# A nanobody at the strands and helix of a bacterial endonuclease

A glutamate sits on a strand of our target, a putative bacterial endonuclease, carrying a negative charge between a tryptophan and an isoleucine. Facing it is a nanobody, which we edit candidate by candidate, comparing each with the incumbent, the best design so far. All structures and binding effects here are computed, and none is measured in a laboratory.

The target: MEKYYVYLLVSLMDNSWYIGYTSNLDERIIQHNSGRTITTSKKMPWEILYYEVSFTKQDAIAREKYLKSGMGRRYLKNRLKNQLDF

The starting nanobody: EVQLVESGGGLVQAGDSLRLSCTASGRDFIIAFSAWFRQAPGKEREFVSVIEWSDGSADYADSVRGRFSISADSAKNTVYLQMNSLKPEDTAVYYCAVLVQRPRGVPRPSGLRRHWGQGTQVTVSS

The two are predicted to dock like this:
Amino acid sequence: MEKYYVYLLVSLMDNSWYIGYTSNLDERIIQHNSGRTITTSKKMPWEILYYEVSFTKQDAIAREKYLKSGMGRRYLKNRLKNQLDF
Amino acid sequence: EVQLVESGGGLVQAGDSLRLSCTASGRDFIIAFSAWFRQAPGKEREFVSVIEWSDGSADYADSVRGRFSISADSAKNTVYLQMNSLKPEDTAVYYCAVLVQRPRGVPRPSGLRRHWGQGTQVTVSS
């Protein structure tokens, strides 16, 4: 059964968030932390804070959209309060 | 488990230099990045500097660029912060952080995870 990960990264540099989805979480986190890409180069390194697993691509895409929303952001801040307060 | 021991803080005059050290110990970890943060009384913790251990690439907050230098000694599992031309606004508790990978086959969450030291006080009097 194929797994799809919806994940949250936080930048060590400015505490900004990145939310994405992938079928290979370890490889994607390495990509965010290994290259000099235009979008991520000034915000490396990225720490993983949270991920969810879906078993369909459509559910992962829908969940990613929700977590990127204002309501989704509030949900994540509440859920991860103890991690974020350090 | 990773344990961090910080040292080198103290009371100095404006214009002085200090060198902070942070030594990592434990088992089942590979250091990918090390960073320094600082927290002044009543303020949020802020980023100071980061170094990637694989190639020595470093970056700095704008407020310290040109005055502070980060380096790593892989033989000693130690990261340093050389702080030159210190100013009263540099007064803070300085925290070491390391981002570690887990060895292959360890049942741990994916990705890089941050571990913190206890902090060392730096006070710069005018």

Numbering runs sequentially along each chain, without antibody conventions. Edited residues always belong to the nanobody.

## The loop around target Pro45

How do asparagine in place of Asp59 and phenylalanine in place of Leu99 change affinity? They lower it, by prediction. Asp59 in CDR2 rests against target Met13, and Leu99 in CDR3 against target Leu12 and Pro45. The candidate has no reliable pose, so crowding by the ring is only a guess.

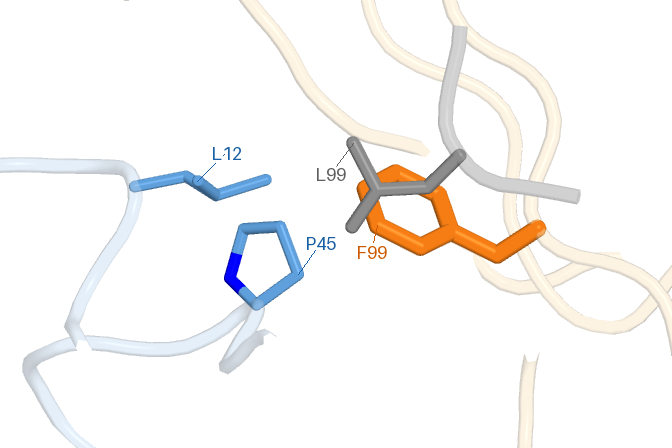
Phenylalanine in place of Leu99 near target Leu12 and Pro45, with the old side chain gray, the new one orange and target residues blue. Here and below, any dashes link polar atoms that lie close in one sampled model; the text counts only contacts that most of the models share.

So if I introduce valine in place of Phe33 and isoleucine in place of Val50, does binding go down? Yes, it is predicted to drop. CDR1's Phe33 covers target Met44 and Pro45, and CDR2's Val50 also meets that proline. The candidate cannot be placed with confidence; perhaps a slightly larger neighbour cannot replace a lost ring.

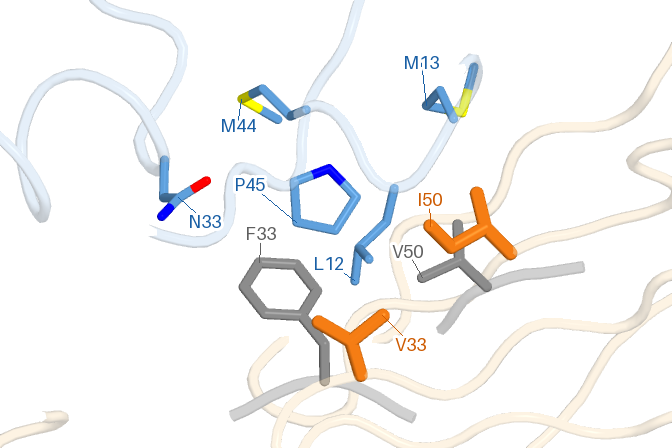
Valine in place of Phe33 and isoleucine in place of Val50, near target Met44 and Pro45.

## CDR3 between helix and strand

Can you tell me whether binding gets worse or better with methionine in place of Gly111 and aspartate in place of Arg113? Worse, the prediction says. Both original residues only graze the target, Gly111 near its Asp26 and Arg113 near its Glu47. No dependable pose emerges, though an aspartate beside that glutamate might be repelled.

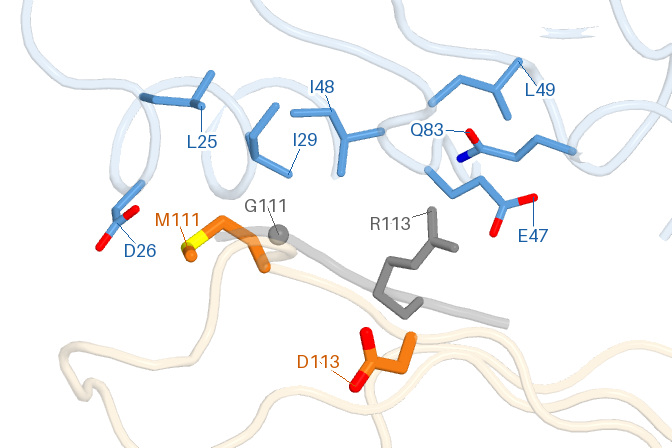
Methionine in place of Gly111 and aspartate in place of Arg113, near target Asp26, Glu47 and Ile48.

Give me a call on tyrosine in place of Leu99 with isoleucine in place of Arg114: keep, cut or indifferent? Cut; predicted binding worsens. Arg114 lies against target Leu12 and holds target Glu47 by a salt bridge and a backbone hydrogen bond. The new pose is uncertain, but isoleucine cannot supply the charge, and tyrosine may crowd Leu99's spot.

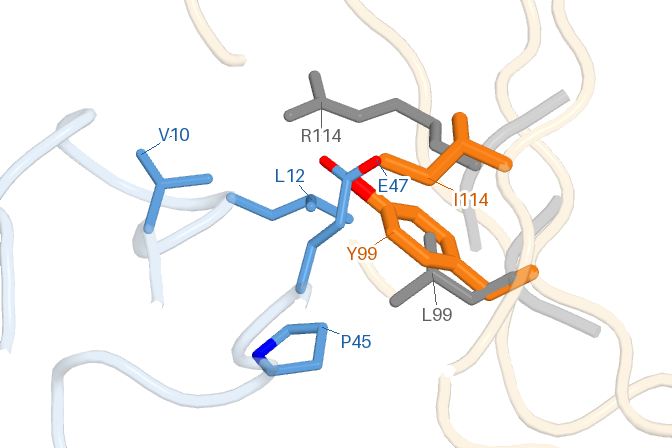
Isoleucine in place of Arg114 and tyrosine in place of Leu99, laid onto the earlier pose near target Leu12, Pro45 and Glu47.

Is my colleague right that phenylalanine in place of Leu112 and glycine in place of Arg113 weaken binding? Yes, according to the prediction. Leu112 leans on Asn33 of the target's helix, while Arg113 skims its strand. With no trustworthy pose, we cannot separate the ring's bulk from glycine's added flexibility.

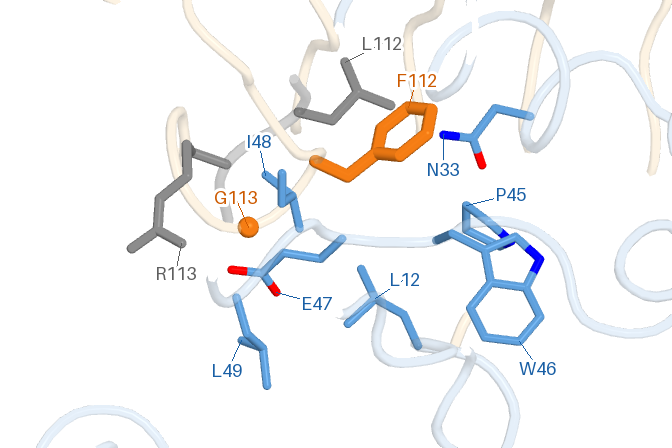
Phenylalanine in place of Leu112 and glycine in place of Arg113, near target Asn33, Glu47 and Ile48.

How do leucine in place of Pro109 and histidine in place of Leu112 change affinity? They raise it, by prediction, and this candidate becomes the incumbent. Pro109 has no lasting contact, whereas Leu109 nestles against target Ile48 and Tyr51. His112 trades target Asn33 for Ile29 and Ile48, hydrogen bonds to Asp26, and pairs backbone to backbone with Ile48. The pose shifts, and the nanobody's Ser110 loses its bond to target Asp26. Histidine, a flat ring with polar nitrogens, plausibly suits this partly greasy, partly acidic surface, though either edit could drive the gain.

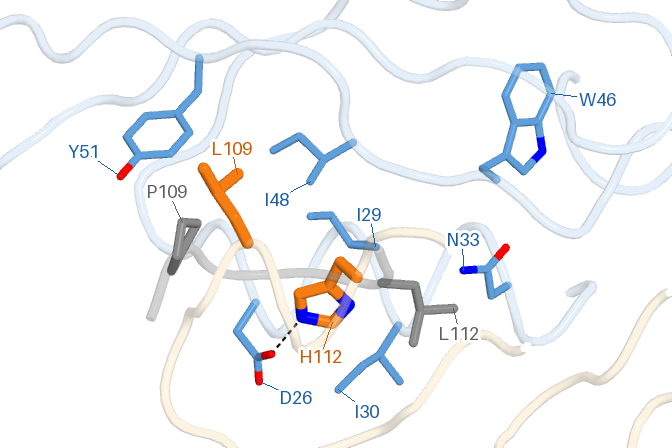
Leucine in place of Pro109 and histidine in place of Leu112, near target Asp26, Ile29, Ile48 and Tyr51.

## CDR2 and the neighbouring loops

So if I introduce tyrosine in place of both Glu52 and Arg113, does binding go down? Yes, the predicted drop is large. Glu52 in CDR2 merely brushes target Asn33 and Met44, but Arg113 now rests on target Ile48. The candidate finds no convincing pose; the rings may simply not fit.

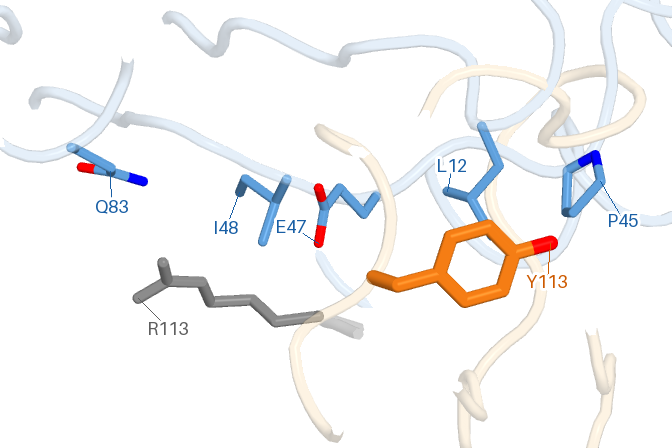
Tyrosine in place of Arg113, laid onto the earlier pose near target Glu47 and Ile48.

Does binding get worse or better with arginine in place of Asp59 and proline in place of Arg108? Better, as modelled, so both edits carry forward. Asp59 by now hardly reaches target Met13. Arg59 lies along target Met13 and Lys42 and hydrogen bonds to the backbone of Ser41 and Lys42, as a long hydrogen bond donor can. Pro108 lightly meets target Leu25, Asp26 and Tyr51, where Arg108 holds nothing steadily. The nanobody's Arg102 gains a salt bridge to target Asp26, and His112 exchanges its packing against target Ile48 for Ile30.

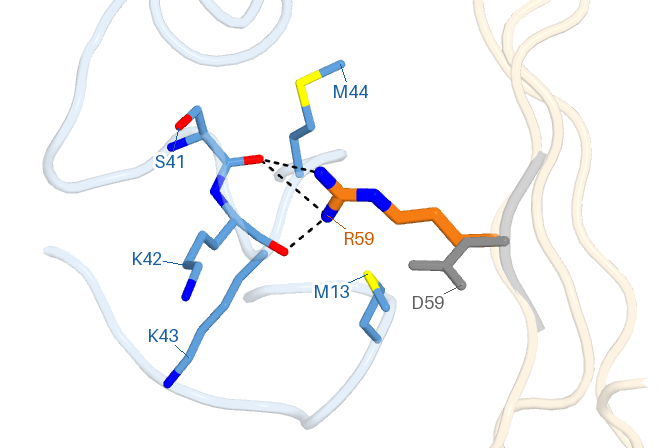
Arginine in place of Asp59, near target Met13, Ser41 and Lys42.

What is your call on leucine in place of Phe33 with aspartate in place of Gly111? Cut; predicted binding worsens sharply. Phe33 spans target Asn33, Met44 and Pro45, while Gly111 just grazes target Ile48. The pose is unresolved. Leucine, like valine earlier, may cover too little, or position 111 may lack room for a side chain.

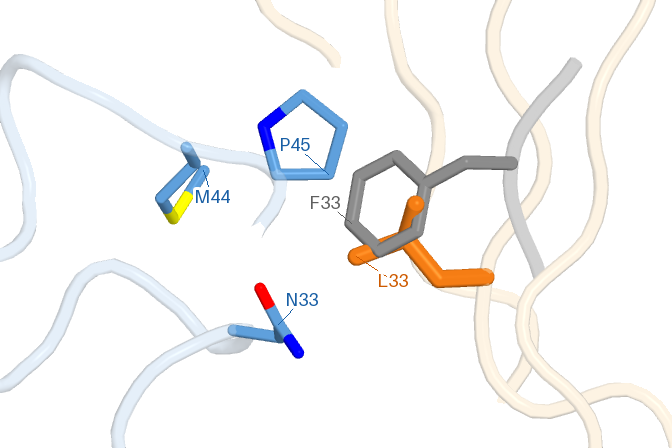
Leucine in place of Phe33, near target Asn33, Met44 and Pro45.

Is it true that asparagine in place of Leu99 and methionine in place of Arg113 bind more poorly than the incumbent? Yes, far more poorly in the prediction. Leu99 fits against target Leu12, Pro45 and Glu47, and Arg113 against target Ile48. No firm pose results, but a polar amide seems a poor match for leucine's largely greasy surroundings.

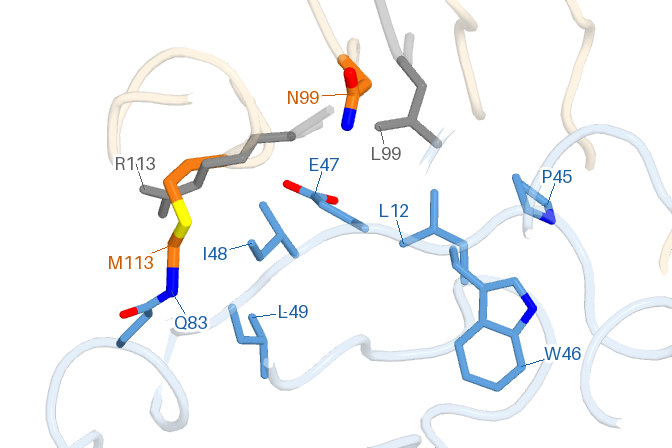
Asparagine in place of Leu99 and methionine in place of Arg113, near target Leu12, Pro45 and Ile48.

## Target Asp26 and the span to Met13

How do glycine in place of Arg104 and arginine in place of Ser110 change affinity? They are expected to raise it, giving a new incumbent. Position 104 has no persistent contact before or after. Ser110 has none either, but Arg110 lies against target Asp26, adding a salt bridge and a backbone hydrogen bond. Arg102 releases that aspartate, and Pro108 settles against target Tyr5 and Tyr51. The new charge pairing is a plausible cause, although glycine could help by reshaping the loop.

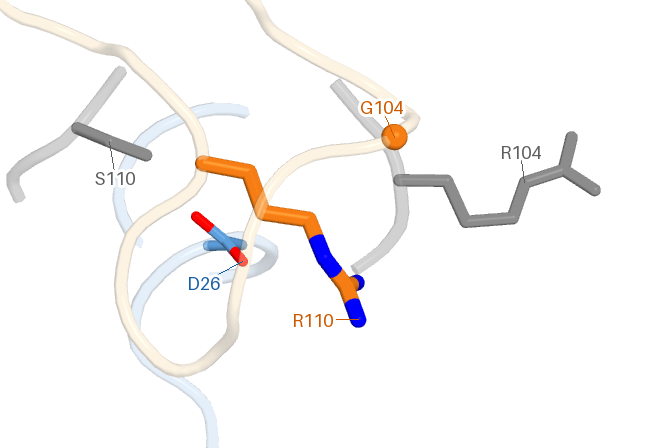
Arginine in place of Ser110 and glycine in place of Arg104, with target Asp26 drawn and the old binder laid onto the new pose.

So if I put back aspartate in place of Arg59 and arginine in place of Pro108, does binding go down? Yes, predicted binding falls steeply. Arg59 now bonds to the backbone of target Ser41, Lys42 and Met44, and Pro108 sits against the two target tyrosines. The candidate has no credible pose. Aspartate is short and cannot donate those bonds, which may be part of the reason.

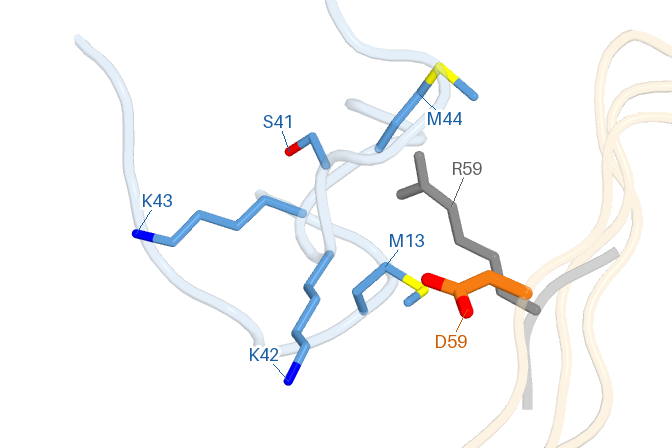
Aspartate in place of Arg59, near target Met13, Ser41, Lys42 and Met44.

Is binding worse or better with aspartate in place of Arg59 and leucine in place of His112? Much worse, as computed. The pose shifts, and Asp59 retains only a faint touch on target Met13. Leu112 meets target Ile29 and Asn33 but lacks histidine's bonds to Asp26 and Ile48, while Leu109 leaves target Tyr51. Greasy contact apparently cannot make up for the hydrogen bonds lost at both positions.

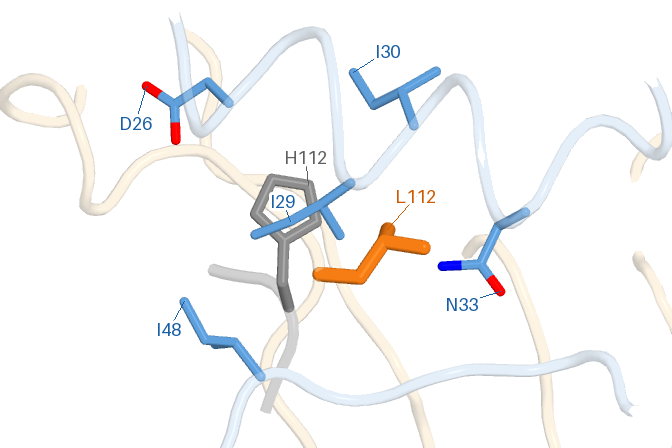
Leucine in place of His112, near target Asp26, Ile29, Asn33 and Ile48.

## Target Glu47, Ile48 and their flanks

Keep, cut or indifferent on leucine in place of His112 with glutamine in place of Arg114? Cut; the predicted loss is large. Leu112 again lacks histidine's bonds. Gln114 still hydrogen bonds to target Glu47, but gives up the salt bridge and target Leu12. Gly111 gains a backbone bond to target Asp26, while Leu109 leaves target Ile48 and Tyr51, suggesting a loosened grip on the strands.

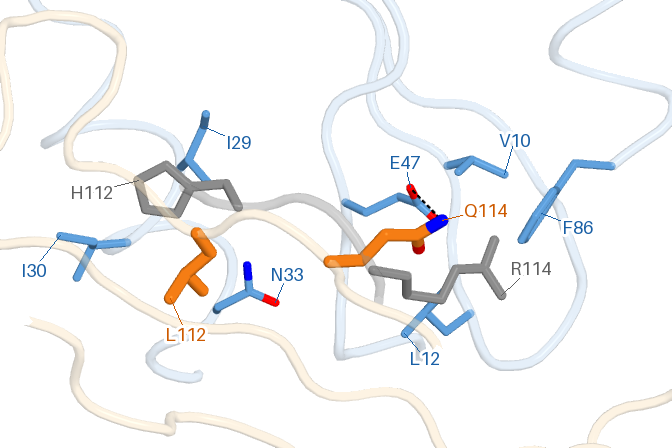
Leucine in place of His112 and glutamine in place of Arg114, near target Ile29, Asn33 and Glu47.

My colleague thinks methionine in place of Val50 and asparagine in place of Arg114 weaken binding; do you agree? The prediction does, by a wide margin. Val50 touches target Pro45, and Arg114 pairs with target Glu47. The candidate's placement is unreliable, but asparagine lacks arginine's reach and charge, and methionine may overfill valine's space.

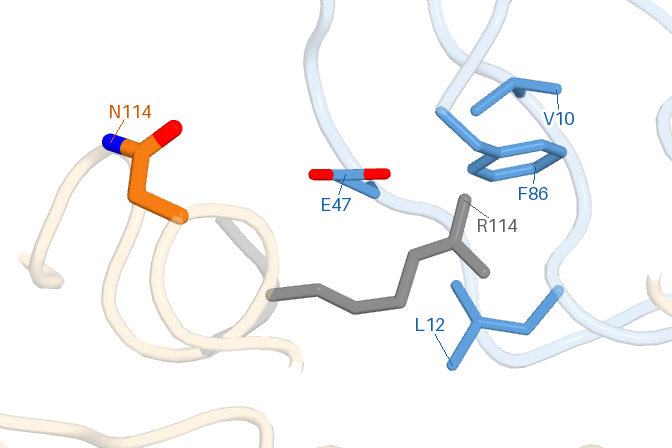
Asparagine in place of Arg114, laid onto the earlier pose near target Leu12 and Glu47.

How do aspartate in place of Arg59 and leucine in place of Gln101 change affinity? They lower it greatly, by prediction. Gln101 in CDR3 rests on target Ile30, which might seem to invite leucine. No secure pose emerges, and because Arg59 and its bonds to the target's loop go too, we cannot judge the leucine alone.

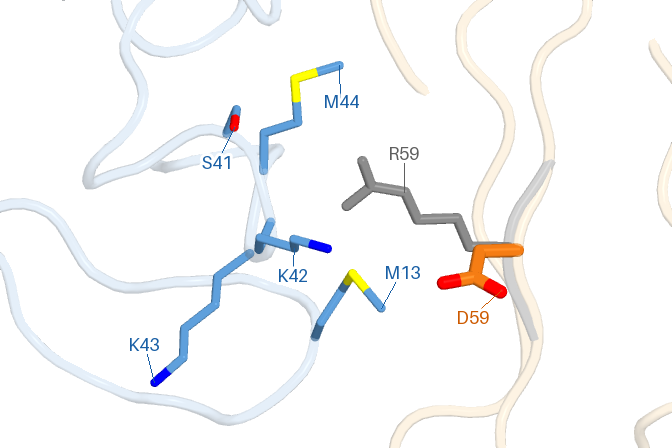
Aspartate in place of Arg59, laid onto the earlier pose near target Met13, Ser41, Lys42 and Met44.

So if I introduce phenylalanine in place of Glu52 and lysine in place of Arg113, does binding go down? Yes, modelled binding drops a long way. Phe52 gains real contact with target Asn33, Met44 and Pro45. But Arg113 lies against target Ile48 and bonds to its backbone, whereas Lys113 holds nothing steadily. Arg59 also loses its bond to target Met44, and Arg110 its backbone bond to target Asp26. Positive charge alone seems insufficient at 113, though the new ring may also disturb its neighbours.

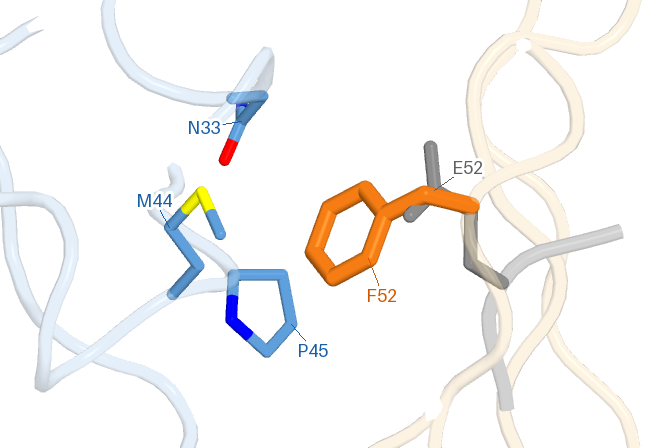
Phenylalanine in place of Glu52, near target Asn33, Met44 and Pro45.

Can you tell me whether valine in place of both Leu109 and Arg114 makes binding worse or better? Far worse, the prediction says. Val109 scarcely reaches target Ile48 and misses Tyr51. Val114 keeps its contacts with target Leu12 and Glu47, including the backbone bond, and Arg113 takes over the salt bridge. Still, the pose shifts and Pro108 leaves the target's tyrosines, so side chain length probably matters.

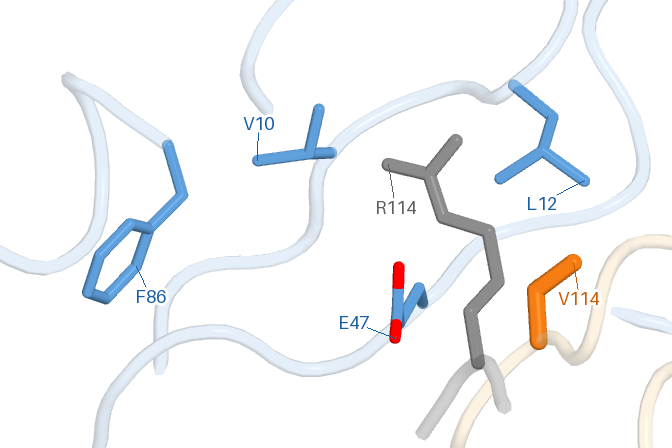
Valine in place of Arg114, near target Leu12 and Glu47.

What is your call on proline in place of Leu109 with threonine in place of Arg110? Cut; predicted binding worsens. Neither new residue keeps a steady contact, surrendering Leu109's hold on target Ile48 and Tyr51 and Arg110's on target Asp26. Pro108 also leaves the tyrosines, and Leu99's renewed contact with target Leu12 apparently cannot compensate.

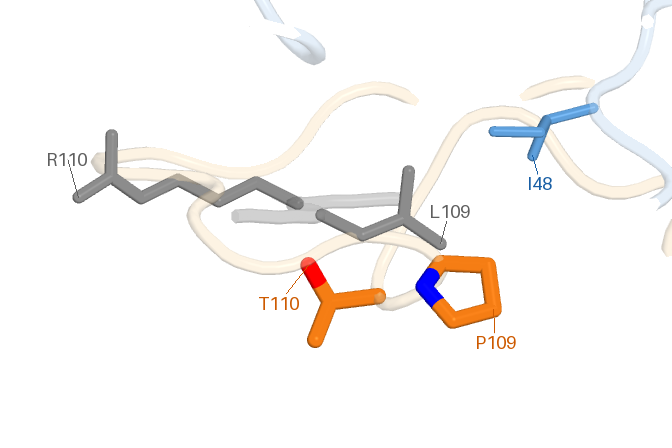
Proline in place of Leu109 and threonine in place of Arg110, with target Ile48 drawn and the old binder laid onto the new pose.

## What this target wants

The best design carries Arg59, Gly104, Pro108, Leu109, Arg110 and His112. It is predicted to bind far better than the starting nanobody, with a confidently modelled interface.

Its sequence: EVQLVESGGGLVQAGDSLRLSCTASGRDFIIAFSAWFRQAPGKEREFVSVIEWSDGSARYADSVRGRFSISADSAKNTVYLQMNSLKPEDTAVYYCAVLVQRPGGVPPLRGHRRHWGQGTQVTVSS

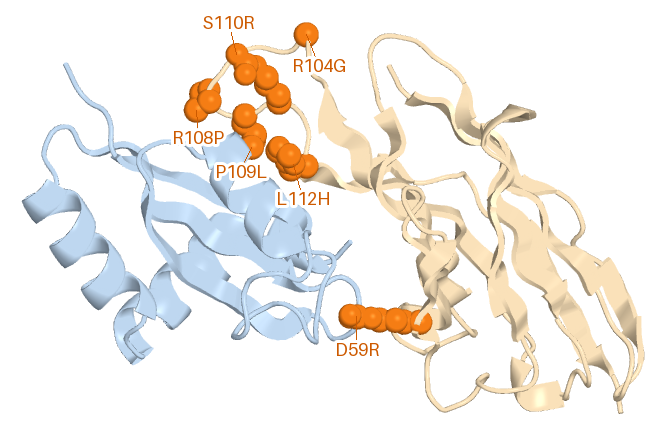
The final complex, with the target pale blue, the nanobody pale orange and side chains that differ from the start as orange spheres.

Because edits come in pairs, each preference is an inference. The predictions favor arginines at 110 and 114 to pair with target Asp26 and Glu47, and at 59 and 113 to bond to exposed target backbone. They favor histidine at 112, linking the target's helix and strand, with proline at 108 and leucine at 109 against target Tyr5, Ile48 and Tyr51.

Around target Pro45, they favor keeping Phe33, Val50 and Leu99. The nanobody's Gln101 meets target Ile30, and its framework residues Phe37, Phe47 and Trp116, never edited here, cover target Leu12, Met13 and Phe86.

The predictions argue against shortening or neutralizing those arginines, returning 112 to leucine, shrinking 33 or 109, adding a side chain at 111, and placing aromatic rings at 52 or 99.